# Substitutions in an antibody Fv against a Gammaproteobacteria peptidase S1

The target is a peptidase S1 from Gammaproteobacteria, possibly a single domain of it. Its site spans strands and adjoining loops, mixing aromatic and aliphatic side chains with polar and charged ones.

Target sequence: MSLETRTFTLAALVSSGLLLGTGGAALAAKGGDASQQPNWMGTPLYETVELTSGFDDDPYTVDLDAGGDGSVDESLAPGCAGNINLEKPDVDLNYESGDYPLFITVNSSADTTLVVYGPEGRWYCNDDFGSSDPMVVFHNPQSGNYNIWVGVYEGSSNPDATLTFTEINPM

Starting Fv: VH: QVQLVQSGAEVKKPGSSVKVSCKASGGTFSSLIISWVRQAPGQGLEWMGRIIPKSGSTNYAQKFQGRVTITADESTSTAYMELSSLRSEDTAVYYCASQEDEEVPAGPEGIIWGQGTMVTVSS VL: DIQMTQSPSSLSASVGDRVTITCRASQGISFLLAWYQQKPGKAPKLLIYDASKLQTGVPSRFSGSGSGTDFTFTISSLQPEDIATYYCQQDFLPEWTFGGGTKVEIK

Predicted structure:
């Protein structure tokens, strides 16, 4: 651990200078200080969804198998619980916001949980919303990249679930 | 906790303009959305517009389009509402209200209101 | 515009009574509805947000329910300090709209 590694790091920083102008700023905005954060930079397991506010296919749904072999808890954010894939999101959403709220919901016969990493670098979690179907709502959503995990509250199963994006009817 | 403190009461002549200030404290101004709502004597609440100070984005009620301008100054944590071409029917209490720009299911804080500013328009 | 129809416009009740106020939206607003209390000469005070969530510091006798277009606000046991006008408000769109208000009085 010497000053010579500083010179090597500076060469990498020159390469990253353009990334800081575009990708680097996004990483800095999304950066967190959690030692066991889910890998939001991983390629999503099921889909990268592109939506612009007012989208015609509302609700937009993604069928998936919930869960994973890693776990989260409230050290990540309030309401976080359950088992997810720590190496990659289930779904990414690239969203251009407008005047509508954005609802992210999960429907399943199993007890699922929802983990969302927003474009502003905040974690949002919900493991129950009056029933066993979690929801995260953005009243005034920002444009950008959202990373979504659908977890299982407890156990090692991978039950069927439907992830839904809607601006109008979350149920 | 966010607090909103508004400028004092004003008496204006028809045809003039008024600019009401709304100073935020106890939070992060750039994370707020500031809305303006008025209430004429004995009447209900009427939304006028909003600003997102972080981006400068505004929305105005159709009724006030062309007469209202909402601005924000991050350096002073203050939002402003200016209403031009005043008429007697613009006599009202003018409120600012704030909400978190990224307010989503986990936070306990809801919309916070300023104390109101009476604007009287009389000849 | 989303019209908010609030009823009744006024009511009188005794201390300890259950009070119910309704609000109907002209189109679906999900659960993005708030309830306010306003006393004369004061700013509106938020009581309920997201249709049913109690604002911090608000007594538990206040409650809200509903989704879509039909919403209900309830005071389970009316107290003398609850004399006020109550408003519903949708925040589904940036263009807030309010109900016409319900003036609550003690008999």
């Amino acid at each position: 651990m010497s000053l010579e590694t500083r010179t090597f790091t500076l060469a990498a920083l020159v390469s990253s200078g353009l990334l800081l102008g575009t990708g680097g700023a996004a990483l800095a905005a999304k950066g967190g200080d959690a030692s066991q954060q889910p890998n939001w930079m991983g390629t999503p397991l099921y889909e990268t969804v592109e939506l612009t506010s007012g989208f015609d296919d509302d609700p937009y749904t993604v069928d998936l198998d919930a869960g994973g072999d890693g776990s989260v808890d409230e050290s990540l954010a309030p309401g976080c619980a359950g088992n997810i894939n720590l190496e990659k999101p289930d779904v990414d959403l690239n969203y251009e916001s407008g005047d509508y709220p954005l609802f992210i919901t999960v429907n399943s016969s199993a007890d699922t949980t929802l983990v969302v990493y927003g474009p502003e670098g905040r974690w949002y979690c919900n493991d129950d919303f009056g029933s066993s179907d979690p929801m995260v709502v953005f009243h005034n959503p920002q444009s950008g990249n959202y990373n979504i995990w659908v977890g299982v509250y407890e156990g090692s199963s991978n039950p069927d679930a439907t992830l839904t994006f809607t601006e109008i009817n979350p149920m | 906790q966010v607090q909103l403190v508004q400028s004092g009461a004003e008496v204006k002549k028809p045809g003039s303009s008024v600019k009401v200030s709304c100073k935020a404290s106890g939070g992060t101004f750039s994370s707020l959305i500031i809305s303006w709502v008025r209430q004429a004597p004995g009447q209900g609440l009427e939304w006028m517009g909003r600003i997102i100070p972080k981006s400068g984005s505004t929305n105005y009620a159709q009724k006030f389009q062309g007469r209202v301008t909402i601005t924000a100054d991050e350096s002073t944590s203050t939002a402003y509402m200016e209403l031009s071409s005043l008429r007697s029917e613009d006599t009202a209490v003018y409120y600012c209200a704030s909400q978190e720009d990224e307010e989503v299911p986990a936070g306990p804080e809801g919309i916070i209101w300023g104390q109101g500013t009476m604007v009287t328009v009389s000849s | 515009d989303i019209q908010m129809t609030q009823s009744p416009s006024s009511l009188s009740a005794s201390v300890g009574d259950r009070v119910t106020i309704t609000c109907r939206a002209s189109q679906g607003i999900s659960f993005l509805l708030a309830w306010y209390q306003q006393k004369p000469g004061k700013a509106p005070k938020l009581l309920i947000y997201d249709a049913s969530k109690l604002q911090t510091g608000v007594p538990s006798r206040f409650s809200g329910s509903g989704s879509g277009t039909d919403f209900t606000f309830t005071i389970s046991s009316l107290q003398p300090e609850d004399i006020a006008t109550y408003y519903c408000q949708q925040d589904f769109l940036p263009e807030w709209t309010f109900g016409g208000g319900t003036k609550v009085e003690i008999k």

Every structure and binding outcome here comes from a structure prediction model, and none is measured. Binder residues carry H: (heavy chain) or L: (light chain), and target residues have no prefix. Numbering is sequential along each chain.

## H:E103W + H:P105R

H:E103W + H:P105R is a predicted gain for binding over the starting Fv. In CDR-H3, H:Glu103 only grazes His139, whereas H:Trp103 lies against Tyr124 and Val137. H:Arg105 gives up proline's packing on Val136 and Val137 for a faint touch of Val137, and H:Val104 loses Tyr124. Covering hydrophobic strand surface with an aromatic ring may help, but neither substitution is tested alone. The pair becomes the running best.

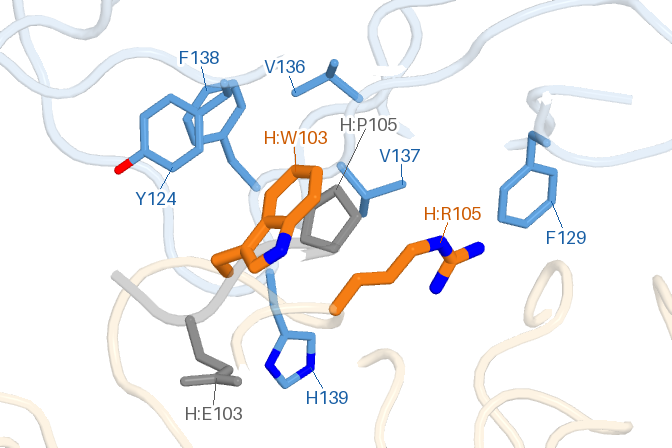
H:E103W + H:P105R near Tyr124, Val136 and Val137, with old side chains gray, new ones orange and target residues blue. Dashes in these pictures mark polar contacts in a single prediction; the text counts only contacts that most of the models share.

## L:S30I

The predicted effect of L:S30I on binding is strongly negative. L:Ser30 in CDR-L1 sits against Phe103, and the variant has no reliable pose. Isoleucine may be too bulky here, so serine stays.

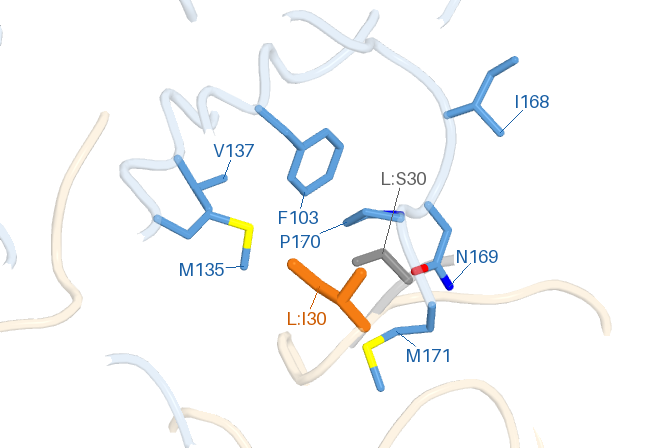
L:S30I near Phe103, Ile168 and Pro170.

## H:I33Y + L:P94N

Following H:I33Y + L:P94N, the Fv is predicted to bind far more weakly than the running best. H:Ile33 in CDR-H1 rests on Asn140, and L:Pro94 in CDR-L3 on Asp99. The variant cannot be placed confidently and is dropped. Tyrosine might crowd Asn140, or losing proline might loosen CDR-L3.

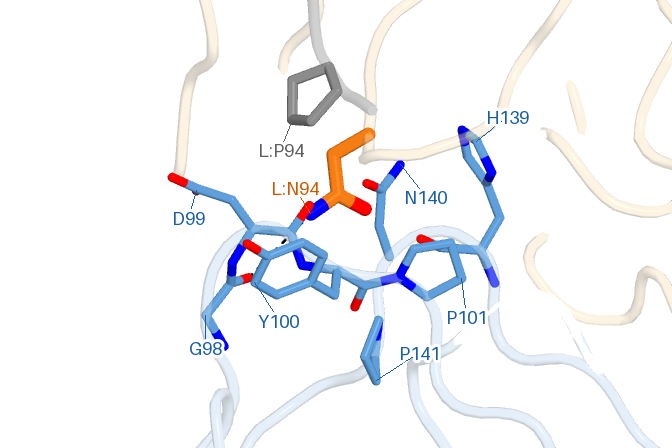
L:P94N near Asp99 and Tyr100.

## L:D91H + L:F92L

L:D91H + L:F92L is a large loss for computed binding. In CDR-L3 of the running best, L:Asp91 brushes His139 and L:Phe92 covers Tyr100 and Pro101. No dependable pose emerges, and the pair is discarded. Leucine may match those rings less well than a flat aromatic does, though histidine could equally be responsible.

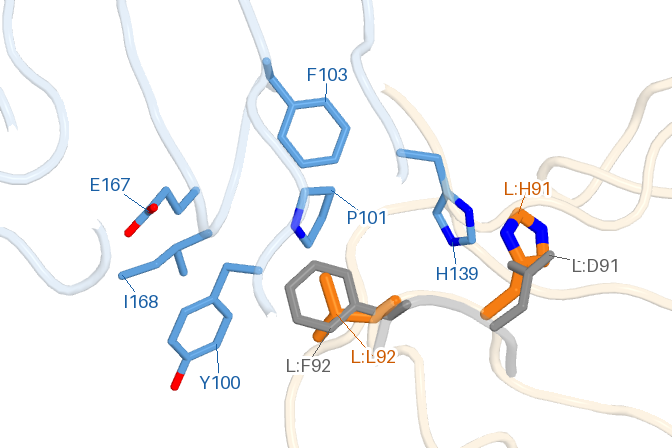
L:D91H + L:F92L laid onto the earlier pose, near Tyr100, Pro101 and His139.

## L:F92Y

The effect of L:F92Y on modelled binding is positive. L:Tyr92 keeps the ring against Tyr100 and Pro101 and adds a hydrogen bond to the Glu167 backbone. The hydroxyl probably supplies a polar anchor at no cost in packing. This variant becomes the running best.

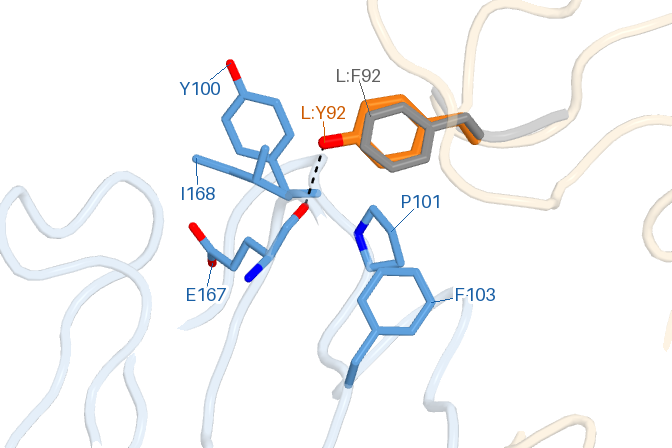
L:F92Y near Tyr100, Pro101 and Glu167.

## L:F31Q

After L:F31Q, the Fv is expected to bind more weakly. L:Phe31 in CDR-L1 sits among Phe103, Phe129, Met135 and Pro170. The variant adopts a different pose, with L:Gln31 lying against Glu120, pairing backbones with it and hydrogen bonding to Gln142. These polar contacts apparently cannot replace a ring in a hydrophobic cluster, and phenylalanine stays.

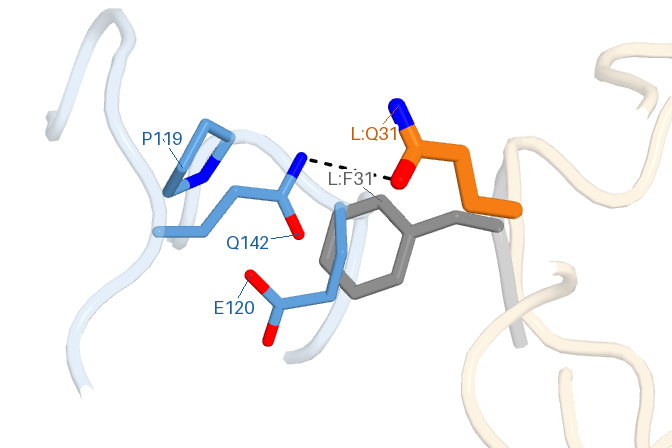
L:F31Q near Glu120 and Gln142, with the old binder laid onto the new pose.

## L:Y92Q

L:Y92Q is a large predicted loss for binding. Tyrosine's contacts with Tyr100, Pro101 and Glu167 give way to an uncertain pose. Glutamine can also form hydrogen bonds, which suggests that the ring is what is missed. Tyrosine is retained.

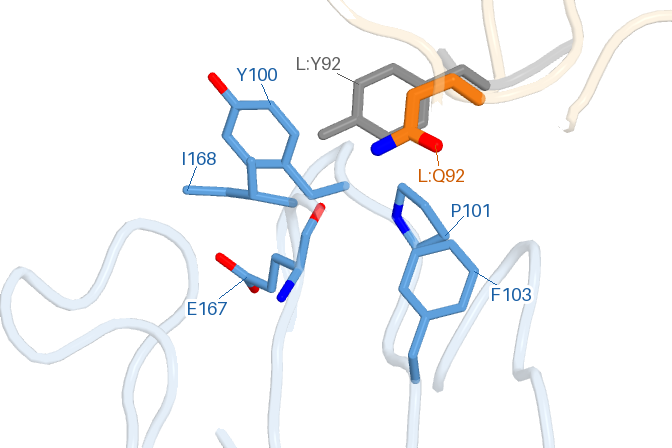
L:Y92Q laid onto the earlier pose, near Tyr100, Pro101 and Glu167.

## L:S30E

The computed effect of L:S30E on binding is strongly negative. Serine contacts Phe103, while the glutamate variant finds no trustworthy placement and is dropped. A long, charged side chain probably suits this hydrophobic edge poorly, especially with acidic Glu167 nearby.

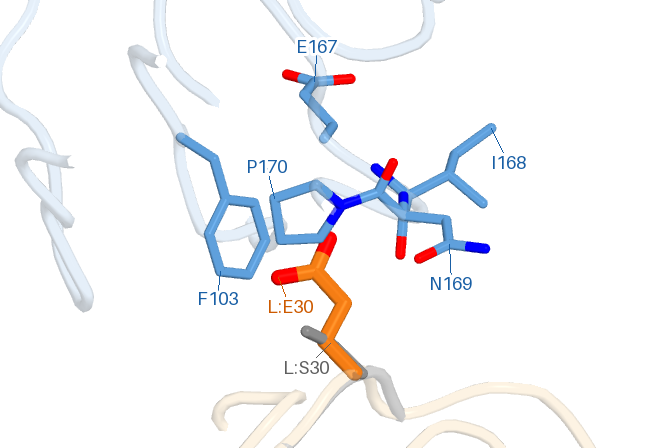
L:S30E laid onto the earlier pose, near Phe103, Glu167 and Pro170.

## L:L93D

Following L:L93D, the Fv is predicted to bind much more weakly. L:Leu93 in CDR-L3 leans on Asp99 and Tyr100, and the variant's pose is unresolved. Aspartate plausibly removes nonpolar packing while repelling Asp99. Leucine stays.

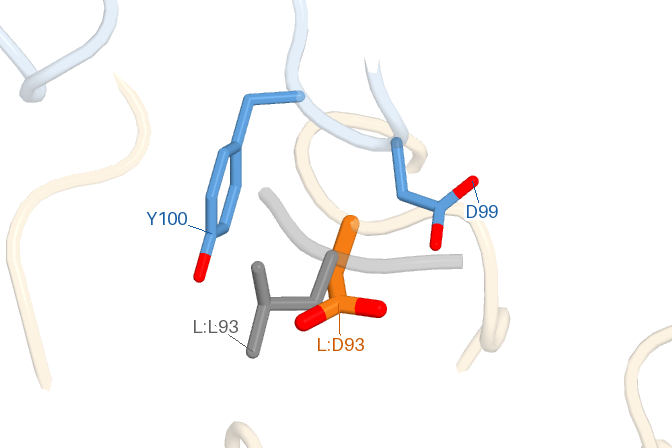
L:L93D near Asp99 and Tyr100.

## L:F31Y + L:P94I

L:F31Y + L:P94I is a large loss for modelled binding. L:Phe31 occupies the cluster around Phe103 and Met135, and L:Pro94 meets Asp99, but their replacements cannot be located reliably. A buried hydroxyl or a less constrained CDR-L3 could each explain the result. Neither substitution is kept.

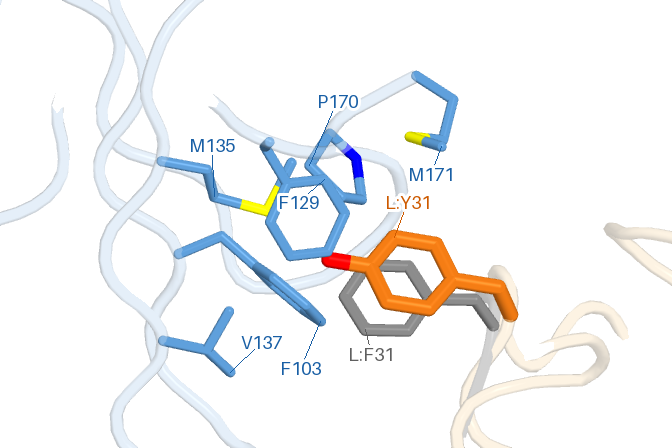
L:F31Y laid onto the earlier pose, near Phe103, Phe129, Met135 and Pro170.

## H:I33H + H:K54N

The predicted effect of H:I33H + H:K54N on binding is roughly neutral. H:His33 rests on Asn140 as isoleucine does. In CDR-H2, H:Lys54 has no steady contact and H:Asn54 only skims Gln142. H:Val104 loses its backbone hydrogen bond with Val137. The substitutions seem to add little, and the running best is unchanged.

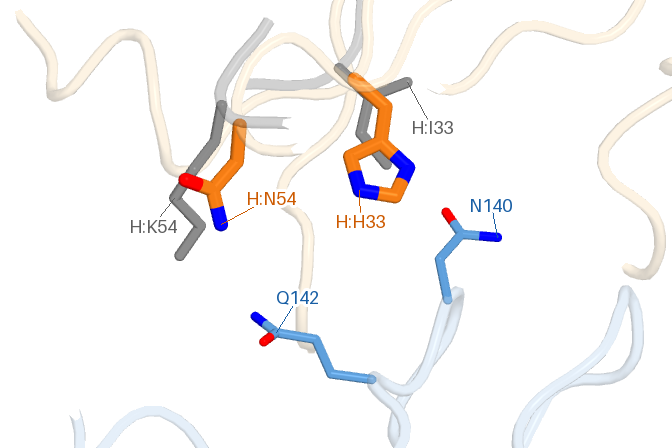
H:I33H + H:K54N near Asn140 and Gln142.

## L:Y92K

With L:Y92K, the Fv is expected to bind far more weakly. No credible pose replaces tyrosine's packing on Tyr100 and Pro101 or its bond to the Glu167 backbone. A flexible cation seems a poor substitute for the ring, even near an acidic residue. Tyrosine stays.

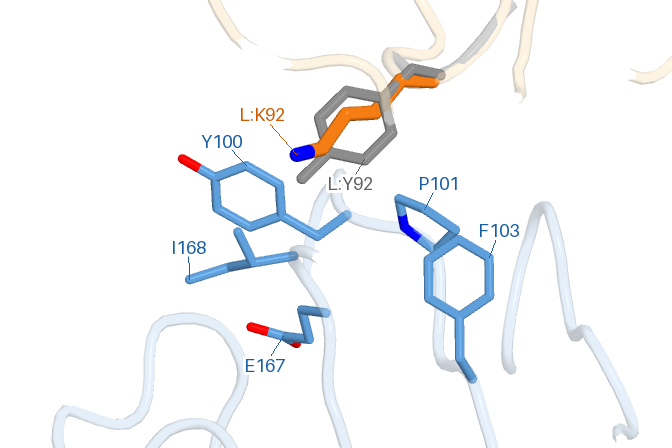
L:Y92K laid onto the earlier pose, near Tyr100, Pro101 and Glu167.

## H:W103F

H:W103F is predicted to be about binding-neutral. In the running best, H:Trp103 lies on Tyr124 and Phe138, whereas H:Phe103 makes only glancing contact with Tyr124, Val137, Phe138 and His139. The contacts do not explain why looser packing costs so little. Tryptophan is carried forward.

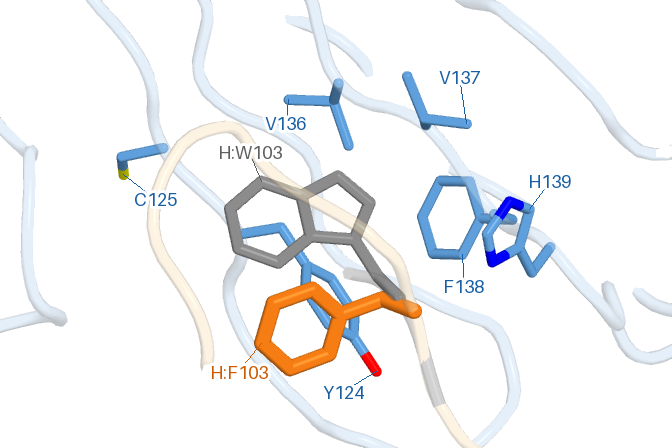
H:W103F near Tyr124, Val137, Phe138 and His139.

## L:S30T

The effect of L:S30T on computed binding is positive. Serine contacts only Phe103, while L:Thr30 also reaches Ile168 and Pro170. The pose shifts: H:Val104 gains packing on Asn126 and loses its backbone bond with Val137, and L:Glu95 is no longer close to the like-charged Asp99. An extra methyl group seems to fit where the larger isoleucine and glutamate do not, and reduced repulsion may contribute. This variant becomes the running best.

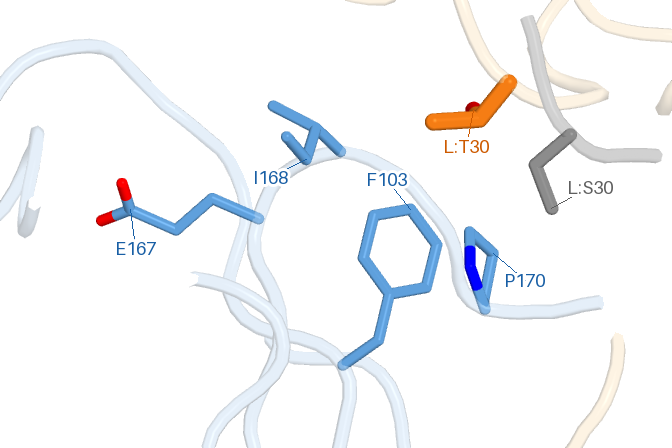
L:S30T near Phe103, Ile168 and Pro170.

## H:R105Y + L:T30A

Following H:R105Y + L:T30A, the Fv is predicted to bind about as strongly as before. H:Arg105 hydrogen bonds to the Asp133 backbone and pairs backbones with Met135, whereas H:Tyr105 packs against Asp128 and Met135. L:Ala30 keeps Phe103 and Pro170 but loses Ile168. Both changes may be mild, or they may offset each other. Neither is kept.

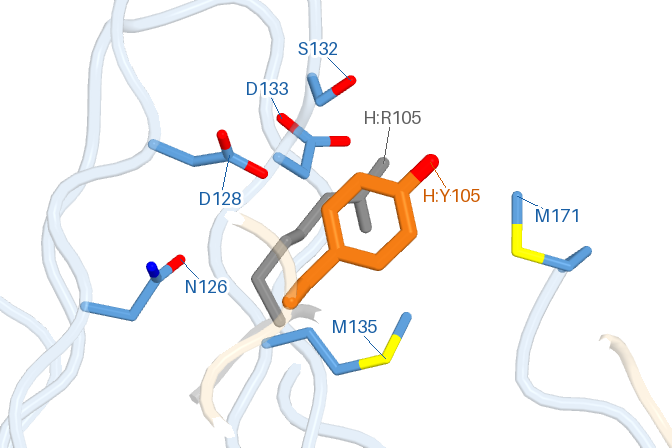
H:R105Y near Asp128, Asp133 and Met135.

## H:S55T + H:P108V

H:S55T + H:P108V is a predicted loss for binding. H:Ser55 in CDR-H2 grazes the loop from Gly23 to Ala26, while H:Thr55 has no steady contact. Neither proline nor valine at H:108 engages the target steadily. The pose shifts, so that H:Glu102 loses packing on Tyr124, H:Val104 trades Asn126 for Phe138, and L:Phe31 and L:Lys53 gain Phe129. Direct contacts explain little, though proline may help shape CDR-H3. The pair is discarded.

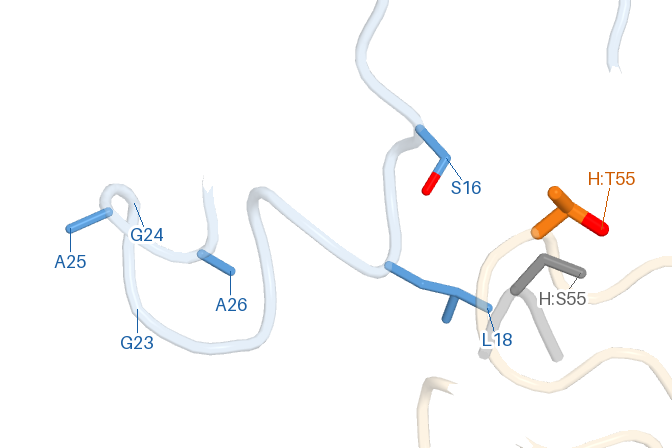
H:S55T near Gly23, Gly24, Ala25 and Ala26.

## The final design and what the target favors

The overall best carries H:E103W + H:P105R + L:S30T + L:F92Y. It is predicted to bind far better than the starting Fv, with a confidently modelled interface.

Final Fv: VH: QVQLVQSGAEVKKPGSSVKVSCKASGGTFSSLIISWVRQAPGQGLEWMGRIIPKSGSTNYAQKFQGRVTITADESTSTAYMELSSLRSEDTAVYYCASQEDEWVRAGPEGIIWGQGTMVTVSS VL: DIQMTQSPSSLSASVGDRVTITCRASQGITFLLAWYQQKPGKAPKLLIYDASKLQTGVPSRFSGSGSGTDFTFTISSLQPEDIATYYCQQDYLPEWTFGGGTKVEIK

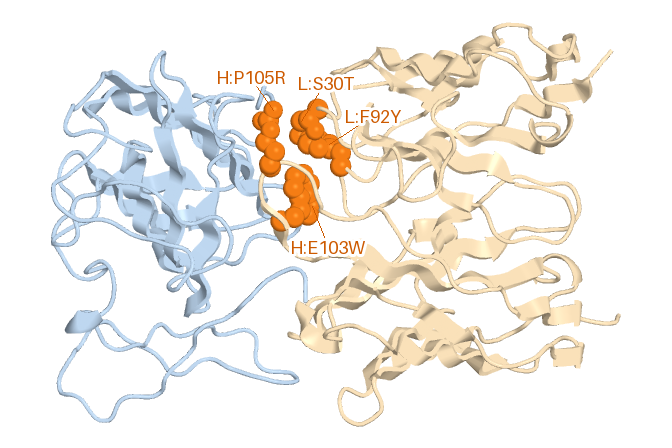
The final complex, with the target pale blue, the binder pale orange and side chains that differ from the start as orange spheres.

The predictions favor a light chain that covers the hydrophobic surface formed by Tyr100, Pro101, Phe103, Met135 and Pro170. L:92 prefers an aromatic ring, with tyrosine also reaching the Glu167 backbone. Phenylalanine suits L:31, and leucine suits L:93. L:30 needs a small side chain, with threonine ahead of serine and alanine tolerated in a paired variant.

On the heavy chain, they favor a CDR-H3 that makes backbone hydrogen bonds along the stretch from Met135 to Asn140, through H:Asp101, H:Trp103 and H:Arg105. H:Glu102 adds a salt bridge to Arg122, and H:Arg50 a hydrogen bond to Asn140, though neither position is varied. Side-chain choice seems looser here, with tryptophan or phenylalanine accepted at H:103 and arginine or possibly tyrosine at H:105.

The predictions disfavor larger side chains at L:30, polar replacements that remove the rings at L:31 and L:92, and an acid at L:93 beside Asp99. They also lean toward keeping L:Pro94 and H:Pro108, although that evidence comes only from paired substitutions.